Mutating a minibinder against 7,8-dihydroneopterin aldolase

A glutamine in a glycine-rich loop marks this site on 7,8-dihydroneopterin aldolase, a folate pathway enzyme, here from Bacteroidota. A 94-residue minibinder faces the site with side chains from four strands. None of the designs below was made or assayed, so all structures and outcomes are predictions.

Target sequence: MKTTVSIKGAEFHSYHGYYEEERKAGNQFIIDAEVELKTFDSGDDNIHDTVNYEQIYNVCKEEMNNTQKLLETVVFNIINRFKNDLNNVSGGKVKLEKIGPQLGGKVGKAIVEMEF

Starting binder: EQEITVTVRNDEGEVELTVDLDSEDDRGFAEREIRLGDDDYTVYVIVRRYGDDWNSWVRLRDDDDRAFSRFFTDDDEARVRFDGRDFYLTRRVR

Here is the predicted structure of the unmutated complex.
């Protein structure tokens, strides 16, 4: 049995960006994040024995407050926090969207997604 | 050499920001703290060369870290309802 716990559409105003002016102005970001559980013990109904979506969100929030040049670094840091700080994690996937990126042409969003 | 002018206006006033660009630039930036009525804002203008024009990203942030952004592919005006007021942003390339 494969069990995942997810958040989707988590919105952040954050300052990640390769160029200094992007880090000054900020941008809107959206995160979808999911974690796969190693095991699921349905008998306990105990938040301490599993990953809950509040823990997923708090990791994302903290890393979105840690400004980086590359979106890949942000996603990599989130994944490492999932692997190292959460119990009962066997895998997962993180998608970070930057809305309206300043790439030269008109682009709706830039996306970095990593799976572990 | 070109100049990109961004105007920010609401019912309390109007402020203009300018980005000066030469023929070798492919990007530009302006940042200005402004006051409209009794309210303070910071306005950011980020521009990138696109063909014979400039794509322009304009962001306005208030003292409570609430913000909005608008993107311009040509000379135009955008209306944004923000914090109970109508804001009018214009972009012109000269």
């Amino acid at each position: 049995m494969k069990t995942t716990v997810s958040i989707k559409g988590a919105e952040f105003h954050s300052y990640h960006g390769y160029y200094e002016e992007e880090r000054k102005a900020g941008n809107q970001f959206i995160i979808d994040a999911e974690v796969e559980l190693k095991t699921f013990d349905s008998g306990d109904d105990n938040i301490h024995d599993t990953v809950n979506y509040e823990q997923i969100y708090n990791v994302c929030k903290e890393e979105m407050n840690n400004t980086q040049k590359l979106l890949e670094t942000v996603v990599f840091n989130i994944i490492n926090r999932f692997k190292n700080d959460l119990n009962n994690v066997s895998g997962g996937k993180v998608k970070l969207e930057k809305i309206g990126p300043q790439l030269g042409g008109k682009v709706g969003k830039a996306i970095v997604e990593m799976e572990f | 050499e070109q100049e990109i002018t961004v105007t920010v206006r609401n019912d309390e006033g109007e402020v203009e920001l300018t980005v000066d660009l030469d023929s070798e630039d492919d990007r530009g930036f302006a940042e200005r703290e402004i006051r409209l009525g009794d309210d303070d804002y910071t306005v950011y203008v980020i521009v990138r060369r696109y063909g014979d024009d400039w794509n322009s990203w304009v962001r306005l942030r208030d003292d409570d870290d609430r913000a909005f952004s608008r993107f311009f592919t040509d000379d135009d005006e955008a209306r944004v309802r923000f914090d109970g007021r109508d804001f009018y942003l214009t972009r012109r390339v000269r």

The glutamine is target Q102, in a loop running from G100 to K106, and the site also includes the target's helical residues E21, K24 and A25. Each round mutates the template, meaning the best binder so far. Residues belong to the binder unless identified as the target's.

1. What does R27Q/Y50F do to the starting design? It brings a large predicted loss. In the template, R27 forms a salt bridge with target E21 and rests against target Y19, while Y50 covers target G104 and G105. The variant cannot be placed reliably. Losing the charge at 27 is a plausible cause, though the two mutations are not separated here.

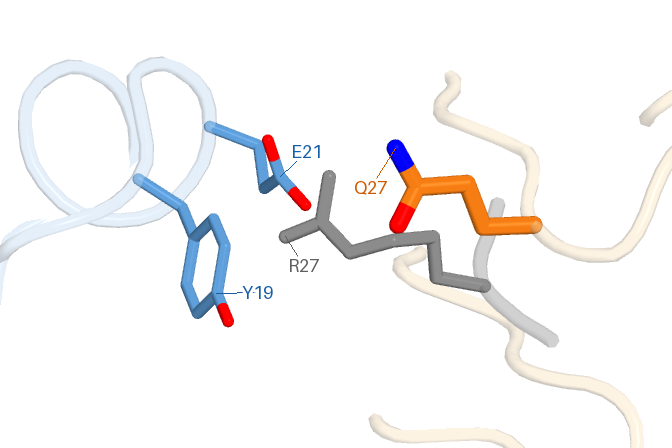
R27Q beside target Y19 and E21, with the old side chain gray, the new one orange and target residues blue. The close-ups each come from a single predicted structure, whose polar contacts are dashed; a bond that most other predictions lack is treated as absent in the text.

2. How does E31L/R48N/R59A/R61K fare? It ranks far worse, and no dependable binding arrangement emerges. E31 and R61 only graze the target, whereas R48 pairs with target E21 and R59 hydrogen-bonds to target H13 and the backbone of target A25. Those last two positions have more to lose, but any of the four could contribute.

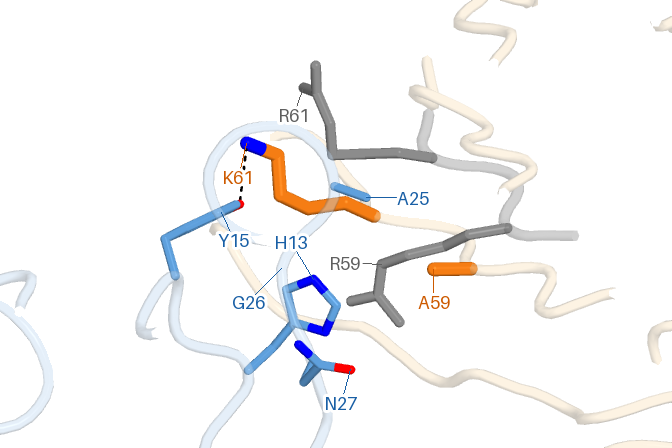
R59A and R61K with target H13, Y15, A25, G26 and N27.

3. What follows from F29L/T73P? The modelled interface deteriorates sharply, leaving the binder's position uncertain. The F29 ring lies against target E21 and K24, while T73 sits in a loop without lasting target contact. Leucine may cover the helix less well, or proline may distort the binder's loop.

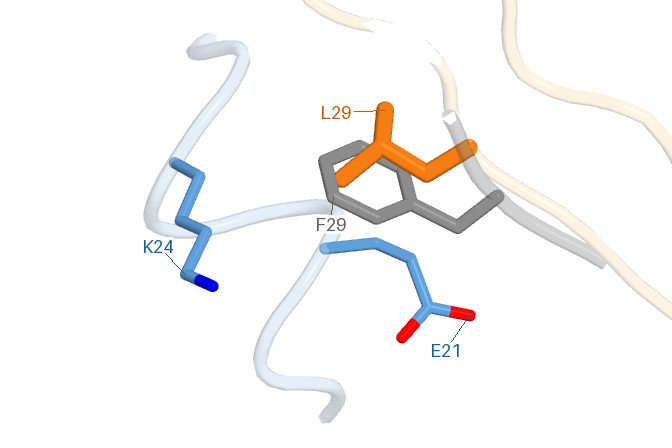
F29L next to target E21 and K24.

4. Where does W57K/R59V rank? About level with the template, which is kept. W57 leans on target Q102, whereas lysine hydrogen-bonds to target N27 and the backbone of target I99 and G100. Valine keeps contact with target A25 but gives up R59's hydrogen bonds, and R48 loses its salt bridge to target E21. These changes may offset one another.

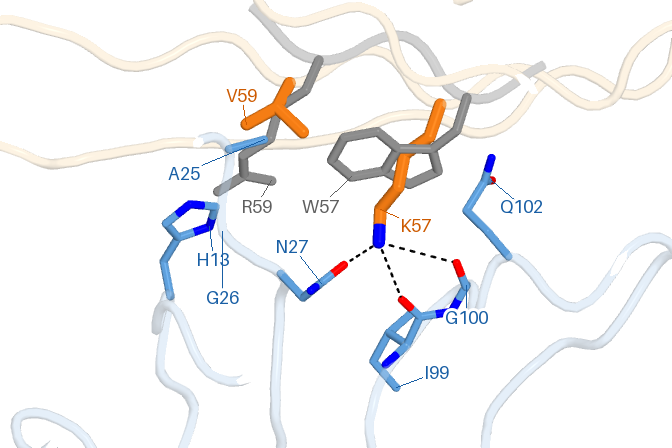
W57K and R59V among target H13, A25, N27, I99, G100 and Q102.

5. What is the effect of E31W? The prediction is essentially unchanged, and the mutation is left behind. Glutamate on strand 3 scarcely reaches target K24, while the broad tryptophan ring settles against it, and R61 gains a hydrogen bond to target Y15. Extra contact need not improve a design.

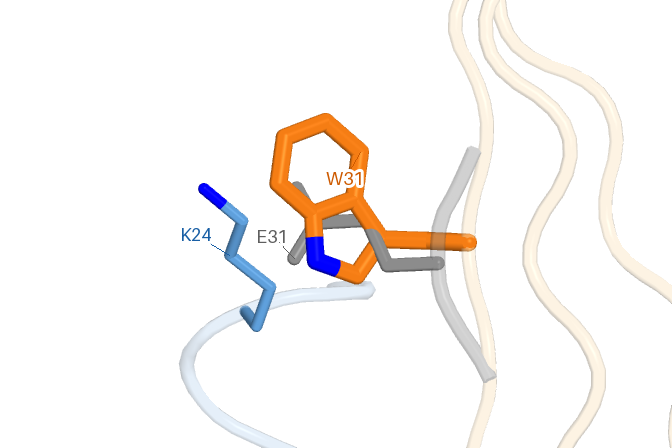
E31W alongside target K24.

6. How does E31Y/Y44N/Y50D/R59H compare with the template? It comes out far behind in the prediction, with no trustworthy placement. The mutations remove the Y44 ring from target K24 and A25, take the Y50 ring off target G104 and G105, and replace the hydrogen-bonding R59. Stripping aromatic surface from strand 4 may be costly, though no mutation is isolated.

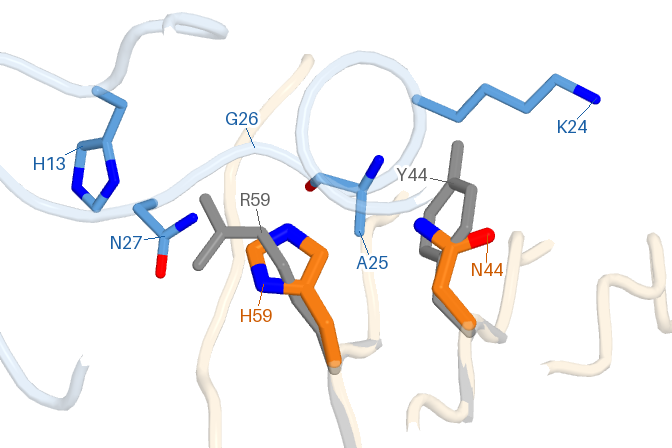
R59H and Y44N, with the variant laid onto the earlier design's pose, near target H13, K24, A25, G26 and N27.

7. What happens with Y50F/S56A? The modelled interface improves, and this becomes the template. Phenylalanine covers target G104 and G105 as tyrosine did, and glycines leave backbone accessible to a flat ring. Position 56 makes no lasting target contact either way, while F71 gains contact with target G105. The contacts do not clearly explain the gain, but Y50F's presence here points suspicion toward R27Q in round 1.

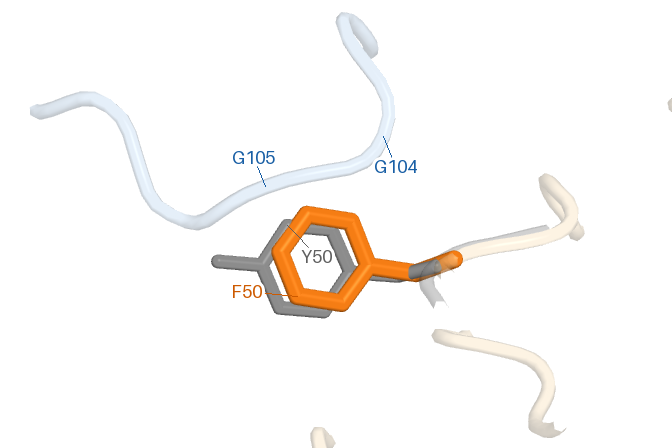
Y50F beside target G104 and G105.

8. What does F71L/T73H do to this template? It is predicted to diminish binding and is set aside. F71 on strand 6 touches target G105 and K106, whereas leucine keeps only the latter. Histidine brings position 73 against target K106 too, which apparently does not compensate in this setting.

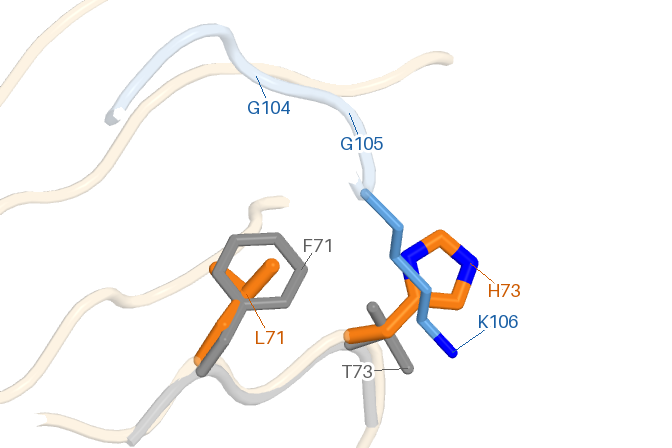
F71L and T73H with target G104, G105 and K106.

9. How does W57K/S69Q/F71L/T73H fare? It comes out ahead in the prediction, and all four mutations are carried forward. K57 keeps tryptophan's hydrogen bond to the backbone of target G100 and adds one to target N27. Q69 reaches the backbone of target I99, which the shorter serine did not. L71 now lies on target G100 and Q102, and H73 covers target G105 and K106. Since F71L/T73H alone ranked worse, the new polar side chains, singly or together, probably change how that pair fits.

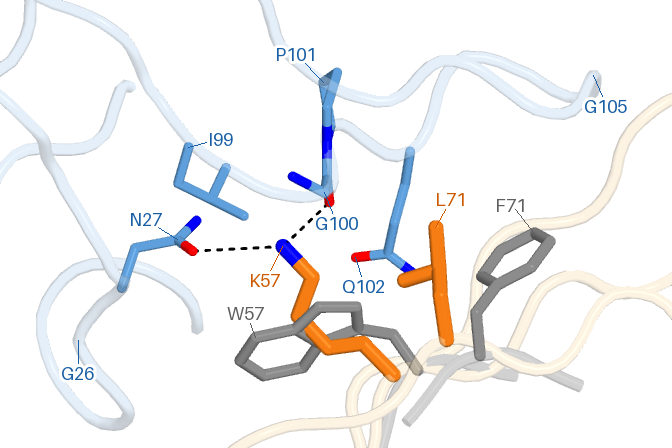
W57K and F71L near target N27, I99, G100, Q102 and G105.

10. What comes of D75N? It ranks about the same, so the template stands. Neither aspartate nor asparagine at this loop position stays in touch with the target. R48 picks up a hydrogen bond to the backbone of target Q102, without evident benefit.

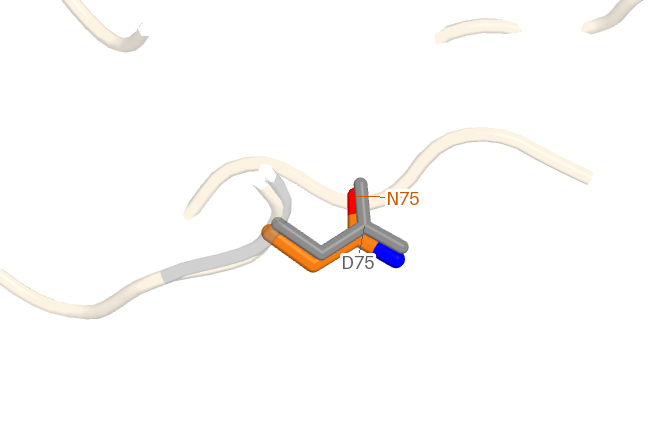
D75N, with no target residue near enough to be drawn.

11. Where does F29M/R59Y leave the design? Far behind the template in the prediction. Methionine still meets target E21 and K24. Tyrosine lies along target H13, A25, G26 and N27, much as arginine did, with rearranged hydrogen bonds, and N55 loses a backbone hydrogen bond with target Q102. These modest shifts do not readily account for so large a loss, and either mutation could be responsible.

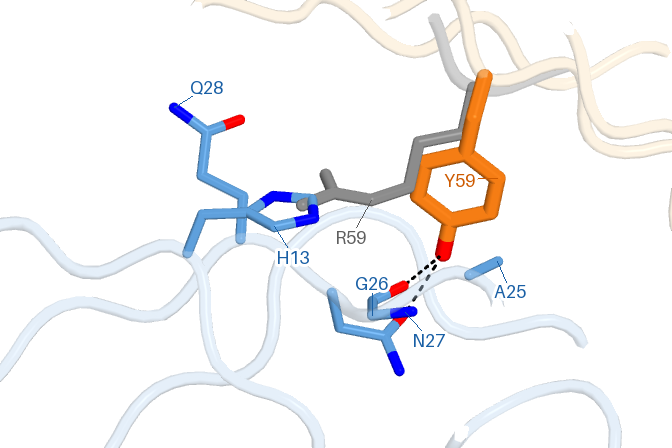
R59Y among target H13, A25, G26, N27 and Q28.

12. What does R48Y change? The modelled interface deteriorates greatly. In this template, R48 on strand 4 forms salt bridges with target E21 and E22 and touches target Y19 and Q102. Tyrosine keeps the contact with target Q102 and bonds to the backbone of target P101, but has no charge to offer the glutamates. I46 also loses its backbone hydrogen bond with target Q102, so both charge and local fit may matter.

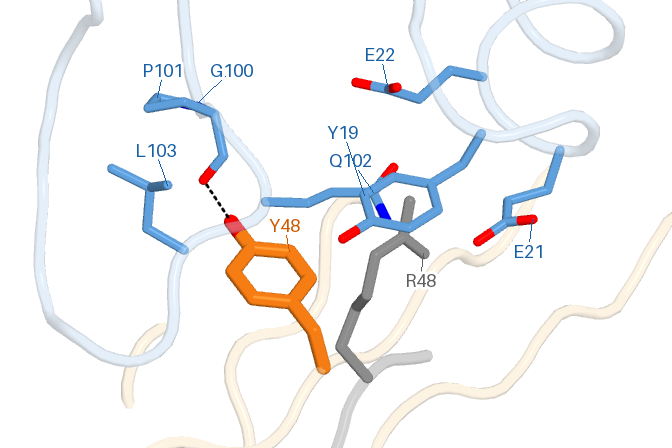
R48Y with target Y19, E21, E22, P101 and Q102.

13. How does I46V/R48L/R61Q/H73R rank? Far worse than the template. Leucine cannot make R48's salt bridges, R27 loses its own with target E21, and R73 only brushes the target loop that histidine rested on. Q61 gains a hydrogen bond to target Y15. The lost charge pairing echoes round 12, though the blame cannot be divided among the mutations.

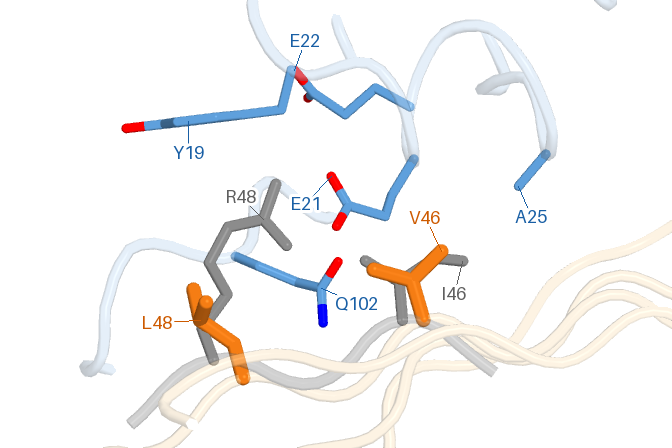
I46V and R48L beside target Y19, E21, E22, A25 and Q102.

14. What is the result of K57R/D65L? A large predicted loss. Arginine still bonds to target N27, but switches its backbone partner from target G100 to I99 and leaves target Q102. Leucine gives up D65's faint contact with target Y15. The bulkier arginine tip may suit the loop poorly, or leucine may be unfavorable at 65; the pair leaves this open.

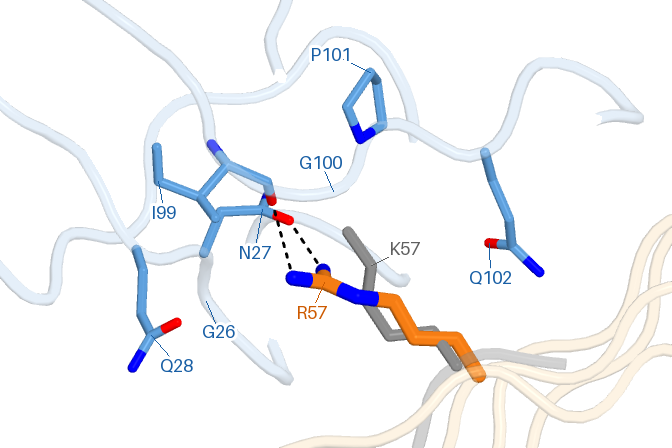
K57R near target N27, I99, G100 and Q102.

15. What effect does R48F have? It is predicted to diminish binding greatly. Phenylalanine lies against target Q102 and L103, while arginine's salt bridges disappear and I46 again loses its backbone bond with target Q102. With or without a hydroxyl, a ring seems a poor substitute for the flexible, charged arginine.

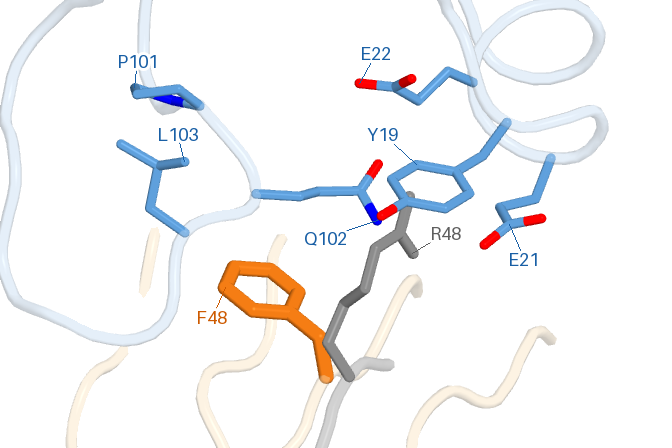
R48F with target Y19, E21, E22, Q102 and L103.

16. How does R48N/K57S/R59K/L71F compare? It ranks far worse, with no reliable model of the complex. Asparagine removes the charge facing target E21 and E22, and serine is probably too short to span target N27 and G100 as K57 does. The mutations at 59, beside target A25, and at 71, on the target loop, may also contribute.

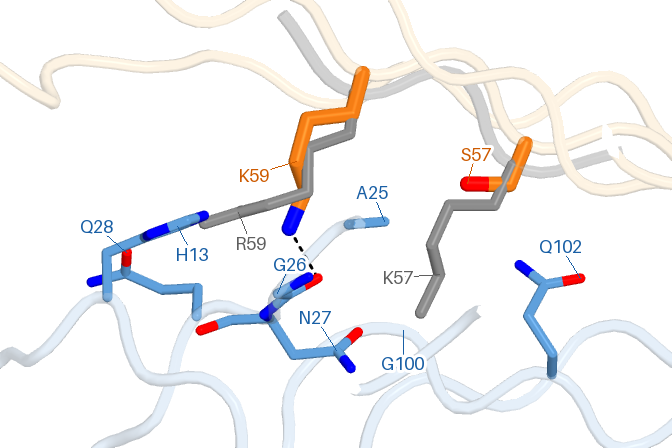
R59K and K57S among target H13, A25, N27, G100 and Q102.

17. What happens with I46Y? The variant comes out behind in the prediction. Isoleucine on strand 4 touches the small target A25, whereas tyrosine lies against target E21, E22 and Q102. The backbone bond with target Q102 survives, but R59 loses contact with target N27. The larger ring may fit less comfortably between the target's helix and loop.

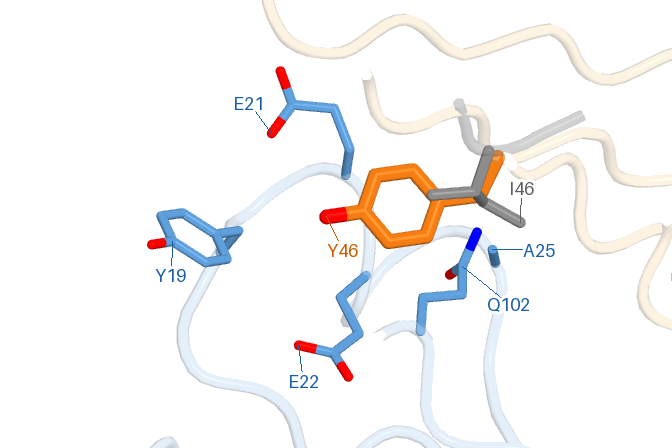
I46Y beside target Y19, E21, E22, A25 and Q102.

18. What follows from R27K/R48L/A67Q/Q69S? The modelled interface deteriorates severely, and the binder finds no convincing position. Both arginines facing target E21 are replaced, a larger residue takes alanine's place against target H13, and the glutamine that reached target I99 is shortened. Any of these could contribute.

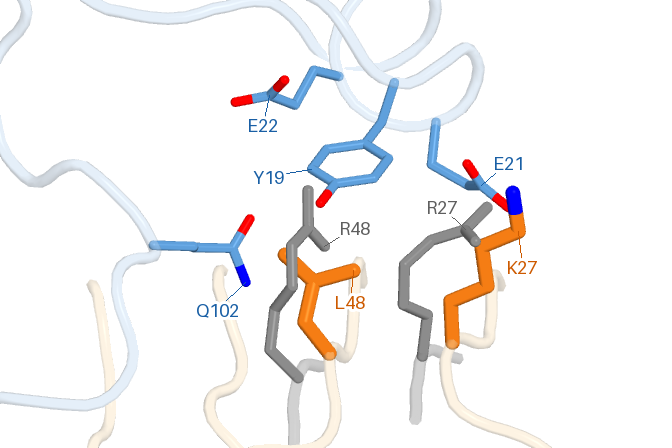
R48L and R27K with target Y19, E21, E22 and Q102.

19. What does R59V do? It is predicted to boost binding and joins the template. Arginine hydrogen-bonds to target H13 and the backbone of target A25 and G26, while valine simply rests on target A25, and I46 regains contact with target E21. Valine suits a strand, and may avoid the cost of immobilizing and dehydrating a long charged side chain. In round 4 it accompanied W57K on a different template, which may have masked any benefit.

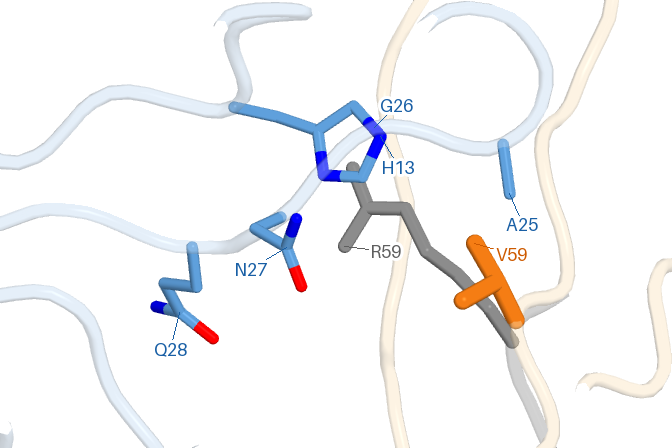
R59V near target H13, A25, G26, N27 and Q28.

The best design overall comes from round 19. It carries Y50F/S56A/W57K/R59V/S69Q/F71L/T73H, ranks far better than the start and has a confidently predicted interface.

Final binder: EQEITVTVRNDEGEVELTVDLDSEDDRGFAEREIRLGDDDYTVYVIVRRFGDDWNAKVVLRDDDDRAFQRLFHDDDEARVRFDGRDFYLTRRVR

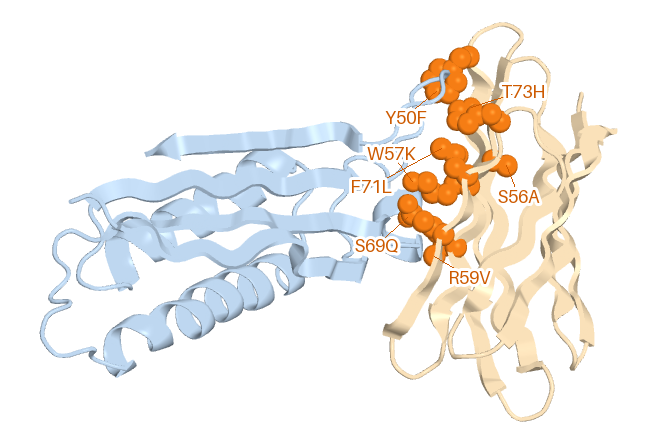
The whole final complex, with the target pale blue, the binder pale orange and side chains that differ from the start as orange spheres.

Along the target's helix, the predictions favor R27 paired with target E21, aromatic F29 and Y44 around target K24, and isoleucine over tyrosine at 46. The evidence for 27, 29 and 44 comes only from combined mutations. Arginine at 48 has firmer support, since every variant replacing it ranks far worse, including two single mutants. In the final model it only rests on target Q102, however, so salt bridges may not be its whole contribution.

Along the target's glycine-rich loop, the favored combination is F50, L71 and H73 for close packing, with hydrogen bonds from N55 to target Q102, from K57 to target N27 and G100, and from Q69 to the backbone of target Q28 and I99. Nearby, compact V59 and A67 meet target A25 and H13 respectively, while polar R61 and D65 bond to target Y15.

The predictions argue against uncharged residues at 48 and a bulky ring at 46. More tentatively, they discourage removing the rings at 29, 44 and 50, or replacing lysine at 57 with arginine or serine.